# Reshaping a minibinder for a DUF3575 domain-containing protein

Our target, a DUF3575 domain-containing protein from Weeksellaceae: LPNDSEVNLEEVELGGSNATLETRFYLGKKGYGQGFYLAPYYRYSTFKVSNFTETIDMETNGVVYDTVDVTFKGNSSAHSAGLLIGAQWFLGKKDNFVLDAWFLGAHYGTSTGDLDGITDRPLTSVEQQQVQDELDNLDIPVVKYKATVNANGANLKVDGPWAGLRAGISLGYRF

Our starting minibinder, 77 residues long: MYVEVRLTFSDSDGRSLTIVFPPNDDGDPVKIELTDPDGKAVTQNNGGRRIARLQFDFDREVPNPFALLLSRLARRR

Folding the sequences together gives this model.
């Protein structure tokens, strides 16, 4: 059977992951991972995108004469550090229940990223400048980026802050 | 004072793996904790005791610069 174009869906792939190194300093006298803790931590984060397509208008003297689709893919990584505050207790007659609560964690750092766009057709030198101007004029106040345009597309180098918040609770049973 | 080091690998689906390096006086070399997207977790250590856990974990980053750039590309018209 031929391709079923009615079911052709554009697929944008987004994903992220973290590696977090955390040291808990338990502050009480009970020992063995009980009581309030302070936990400085470091986090390495990644984020990916693919199949993100945008249309750019090509114009001459204010009149649009064509459009070009640009499909982006890229990745970014971030380094951050923070502090987590929480408490853990073992409960019950045999210390069978474990209650762990991280009341609040916050981290801050920086990220870098690389985004590559590929056009659906080659760009003329005039079109390249037009795309360059469009990319240079994106209004993104917290992000620093640099766009480089060629005949086959564009590359954007991206830098910015990276921050987050954590909180949670866990209840467990030890067999 | 007791000190515990934890190394966690996690993804956006909520799956995670944590390696817990026990305190010097614990005697165990490492503990492994696996968490699924539903917040269910199982911890195994060398002592043979298992811990079955249910957790709620809020862990959120502010708009990452990469995603913000993509959003502005989408709205640039």

In the starting model, the binder's first strand paired with target residues Gly16 to Tyr26, and its fifth with Ala163 to Phe175. Its helix lay against a largely hydrophobic target patch including Val49, Phe52, Leu115 and Ile140.

Nothing was measured at the bench: every structure and outcome here was computed. Each round was compared with the best design so far, the parent sequence.

## Round 1: V5A+I51Y+P65D

With V5A+I51Y+P65D, predicted binding was essentially unchanged from the parent sequence. Binder Asp65 gave up the proline's contacts around target Trp162, instead touching Val158 and hydrogen-bonding to Ser111, perhaps an even trade. Binder Tyr51 added contact with target Tyr173, while position 5 stayed peripheral.

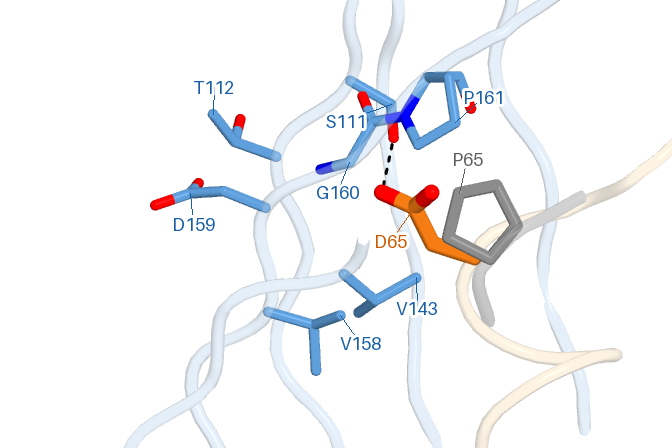
P65D near target Ser111, Val158 and Pro161, with the old side chain gray, the new one orange and target residues blue. The close-ups each come from a single predicted structure, whose polar contacts are dashed; the discussion ignores those that don't recur across predictions.

## Round 2: D25F+A52T

Given D25F+A52T, the binder was expected to hold the target about as strongly. Its position 25 had no lasting target contact either way. Binder Thr52 lost the alanine's contact with target Phe175 but kept the backbone hydrogen bond to Tyr173, which needs no particular side chain.

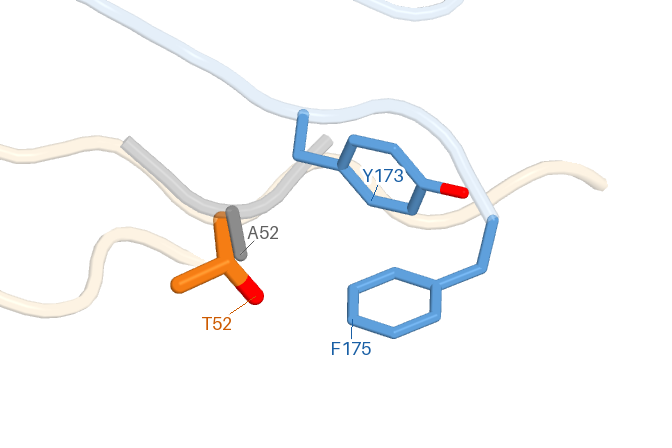
A52T beside target Tyr173 and Phe175.

## Round 3: R6E+D11M+L70A

As a variant of the parent sequence, R6E+D11M+L70A was predicted to be about equally effective. Binder Arg6 had sat near the like-charged target Arg24. Glu6 formed a salt bridge there but now faced target Glu22, so one repulsion may have replaced another. Binder Ala70 no longer reached target Leu115, and Met11, like the aspartate, only grazed the target.

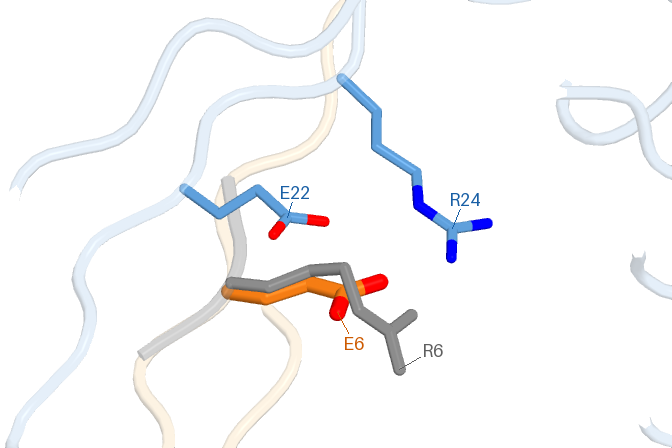
R6E with target Glu22 and Arg24.

## Round 4: A52I+R72Y

For A52I+R72Y, the binding prediction hardly moved. Binder Ile52 kept the alanine's contacts. Binder Tyr72 lost the arginine's hydrogen bond to the backbone of target Asp139, but lay against Pro141 as well as Ile140, possibly in compensation.

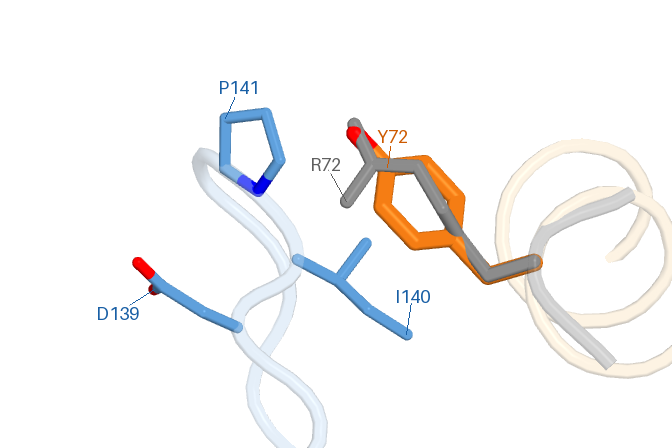
R72Y beside target Asp139, Ile140 and Pro141.

## Round 5: N64M+L73E+A74K

Edited by N64M+L73E+A74K, the binder was predicted to bind much as before. Its residue 64 moved from target Phe47 and Trp162 to Pro161. Binder Glu73 left the leucine's hydrophobic partners, target Phe72 and Leu138, for Val7, and Lys74 found no steady partner. The contacts did not explain why this was tolerated.

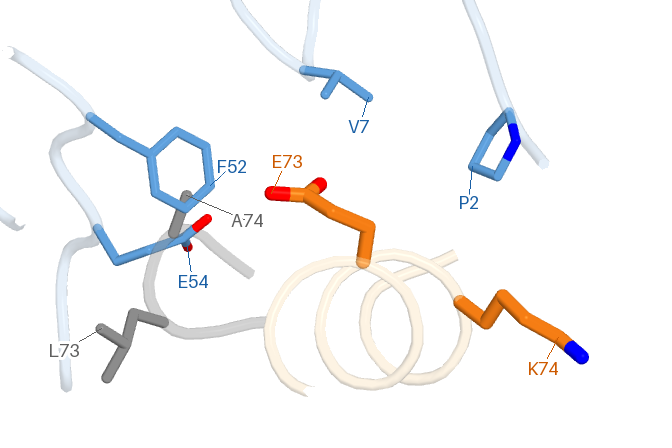
L73E and A74K with target Val7, Phe52 and Glu54, the old binder overlaid on the new pose.

## Round 6: A52D+N64S+F66L

A52D+N64S+F66L gave a stronger predicted binder and became the parent sequence. Binder Phe66 had spread across a broad target patch including Val49, Gly74 and Val158; Leu66 touched a smaller one, around Asn75, Ser76 and Leu115. Binder Ser64 kept target Trp162 but lost Phe47, and Asp52 retained the alanine's contacts.

So the prediction improved while these residues touched less of the target. Smaller side chains may have let the helix settle more comfortably, but no swap was tested alone.

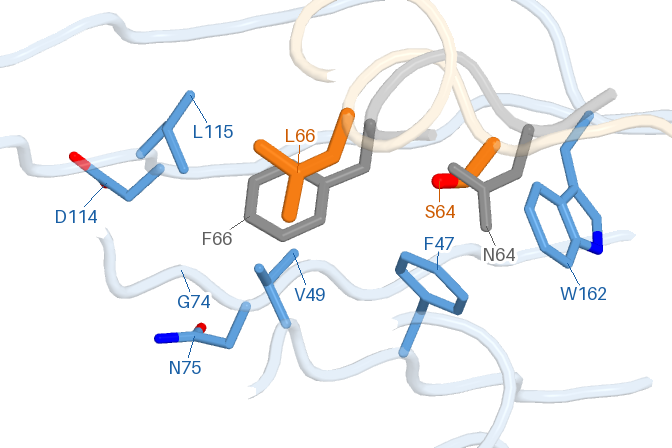
F66L and N64S near target Phe47, Asn75, Leu115 and Trp162.

## Round 7: P23F+E61I+S64A

After P23F+E61I+S64A, modelled binding stayed level with the new parent sequence. Binder Ile61 lost the glutamate's salt bridge to target Arg43 and hydrogen bond to His107, suggesting that neither was essential. It still touched target Trp162, as did binder Ala64. Binder Phe23 lost the proline's contact with target Tyr32.

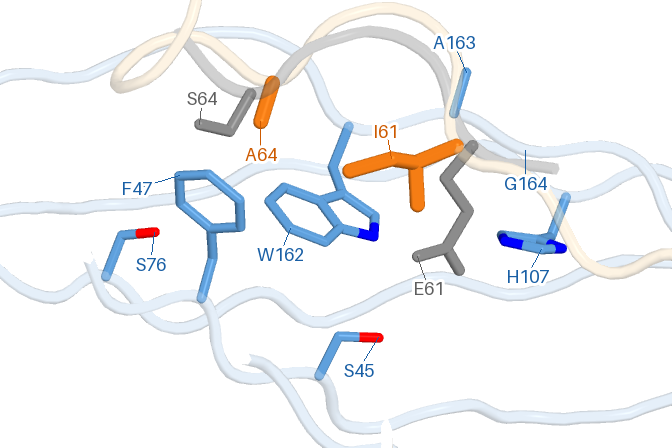
E61I and S64A near target Phe47, His107 and Trp162.

## Round 8: R49E+I51T

With R49E+I51T, the binder was expected to bind more strongly, and both swaps were carried forward. Binder Arg49 had pressed against target Arg174, positive charge beside positive charge. Glu49 made no steady target contact, so relief of repulsion was a likelier explanation than new attraction. The smaller binder Thr51 still touched target Arg174, added Gly172, and may have contributed too.

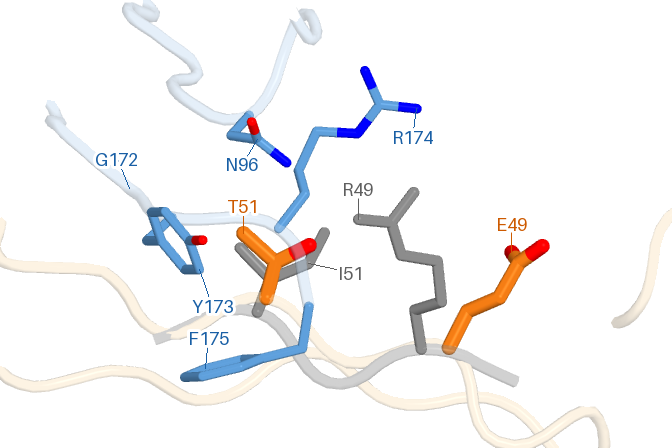
I51T and R49E near target Gly172, Arg174 and Phe175.

## Round 9: E4I+L68F+L70F

Against this updated parent sequence, E4I+L68F+L70F was a weaker predicted binder and was dropped. Binder Ile4 could not make the glutamate's hydrogen bond to target Tyr32. In the binder's helix, Phe68 reached target Val142, and Phe70 added target Phe72, which binder Leu73 stopped touching. The rings may have crowded the helix, though their effect could not be separated from Ile4's.

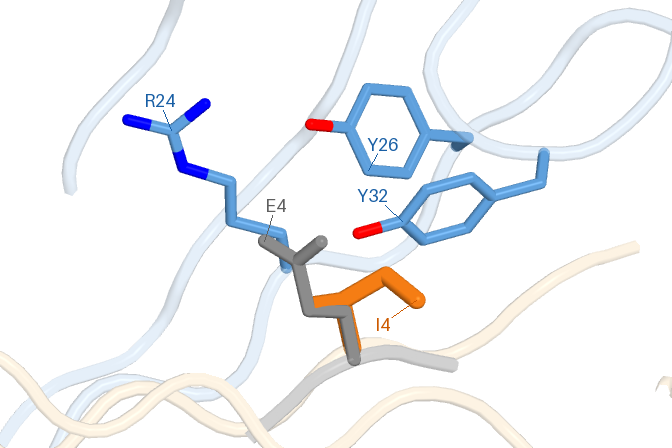
E4I beside target Arg24, Tyr26 and Tyr32.

## Round 10: F21L+K31R+Q55N

For F21L+K31R+Q55N, predicted binding was about the same. Binder Arg31 gained a hydrogen bond to target Tyr32, and binder Asn55 gained one to target Ser170, which the glutamine had simply touched. Position 21 stayed off the interface. Such bonds often replace bonds to water, which might explain the flat result.

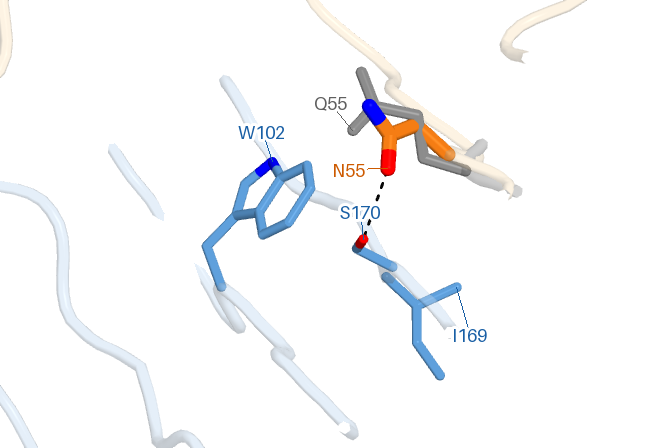
Q55N near target Trp102, Ile169 and Ser170.

## Round 11: R53K+E61R+L70M

Carrying R53K+E61R+L70M, the binder was predicted to bind about as well as the parent sequence. Binder Arg61 lost the glutamate's links to target Arg43 and His107 but paired with target Glu13, perhaps offsetting the charge reversal. Binder Lys53 and Met70, both conservative swaps, kept their predecessors' contacts.

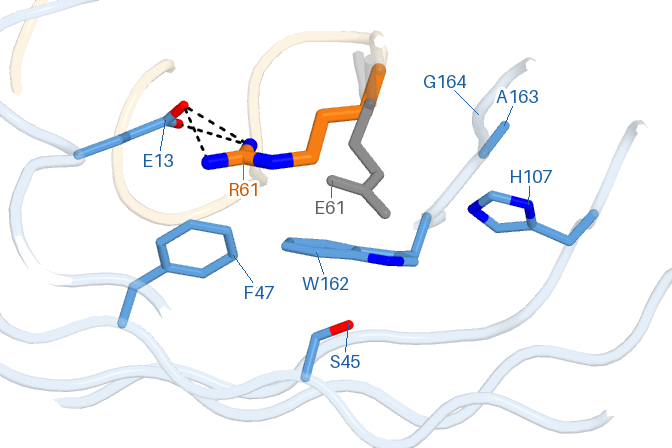
E61R with target Glu13, Phe47, His107 and Trp162.

## Round 12: E4T+S12D+F58M

E4T+S12D+F58M was modelled as a comparably effective binder. Its Thr4 kept the backbone pairing with target Arg24 but lost Tyr26 and Tyr32, so losing the Tyr32 hydrogen bond probably did not by itself explain round 9. Meanwhile, binder Asp12 added a hydrogen bond to the backbone of target Gly16, and binder Met58 nestled against target Leu165 to Ala167.

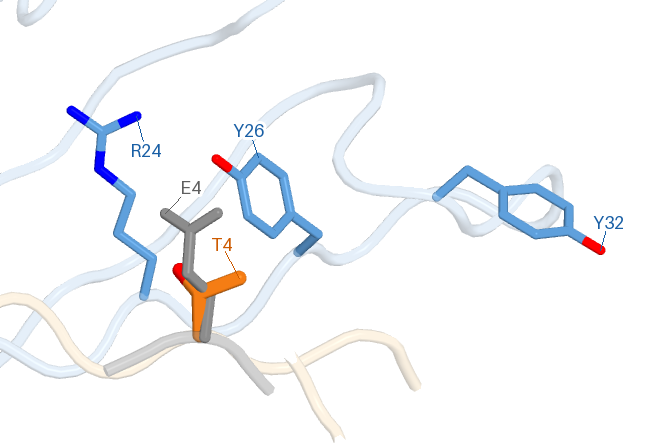
E4T beside target Arg24, Tyr26 and Tyr32.

## Round 13: V20E+R50G

With V20E+R50G, predicted binding weakened. Binder Gly50 kept the backbone bond to target Phe175 but lost the arginine's side-chain contact, and glycine may have loosened the strand. Binder Glu20 lost the valine's glancing contact with target Tyr32; a charge there might also have unsettled the binder's fold.

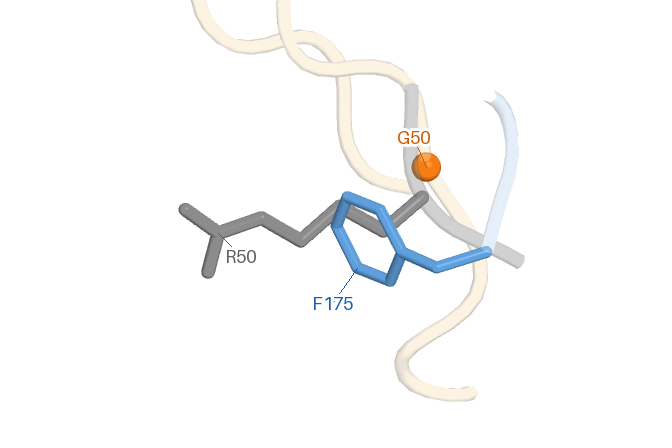
R50G beside target Phe175.

## Round 14: T8R+R50T+E61F

Given T8R+R50T+E61F, the binder was expected to bind less strongly. Its Arg8 and Thr50 kept the earlier contacts. Binder Phe61 touched target Phe47 and Trp162 but lost Arg43 and His107, a loss tolerated with isoleucine and arginine. The ring's bulk might have mattered, or the removal of binder Arg50, shared with round 13; the contacts could not settle it.

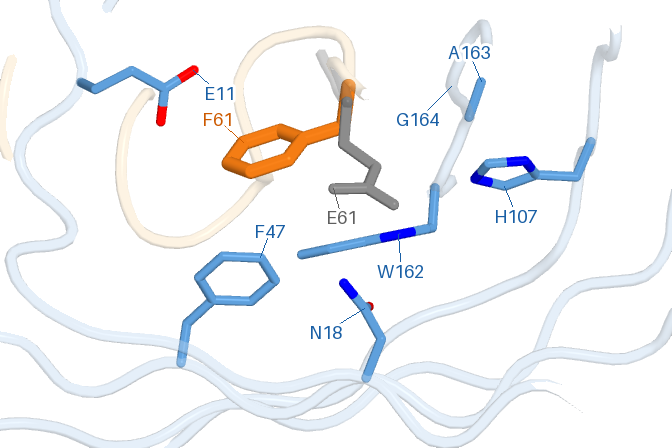
E61F near target Phe47, His107 and Trp162.

## Round 15: P22F+R60W+L73R

As a variant of the parent sequence, P22F+R60W+L73R was a weaker predicted binder. Its Arg73 left target Phe72 for Phe52, the Thr53 backbone and a salt bridge with Glu54. Binder Trp60 added side-chain contact with target Leu165, and Phe22 still touched target Tyr32. Glutamate at 73 had been tolerated, so losing the leucine was an incomplete explanation, and the cause remained unclear.

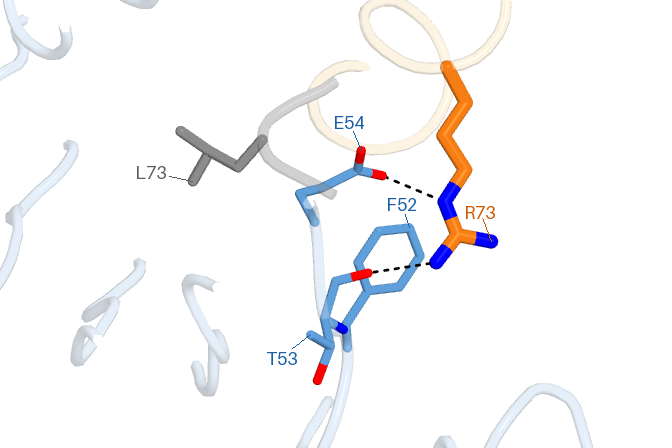
L73R with target Phe52, Thr53 and Glu54, the old binder overlaid on the new pose.

## What this target wants

The best design came from round 8. It carried R49E+I51T+A52D+N64S+F66L and surpassed the start, with a confidently predicted interface.

Its sequence: MYVEVRLTFSDSDGRSLTIVFPPNDDGDPVKIELTDPDGKAVTQNNGGERTDRLQFDFDREVPSPLALLLSRLARRR

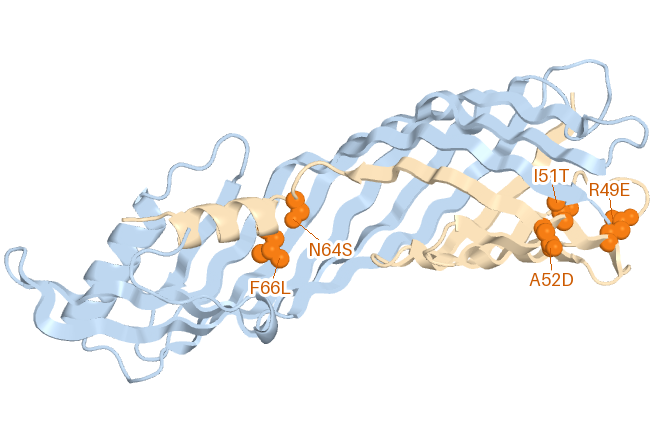
The final complex, with the target pale blue, the binder pale orange and side chains that differ from the start as orange spheres.

The predictions favored a binder that paired with both target strands, through the backbone of its even-numbered positions from 2 to 12 and from 50 to 62. Several accepted different side chains, although both rounds that replaced binder Arg50 fared worse. Binder Asp57 hydrogen-bonded to target Trp102, and Asp59 paired with target Arg43 and Arg166; neither was varied. Near target Arg174, the favored combination was an acidic residue at binder position 49 and a small one at 51.

Around the helix, the predictions favored a small residue at binder position 64 and moderate hydrophobic side chains, with leucines at 66, 69 and 70 meeting target Leu115. They suggested avoiding positive charge at 49, glycine at 50 and phenylalanine at 61, 66, 68 or 70, though each caution rested on combined swaps. Extra contacts alone were no reliable guide to stronger predicted binding.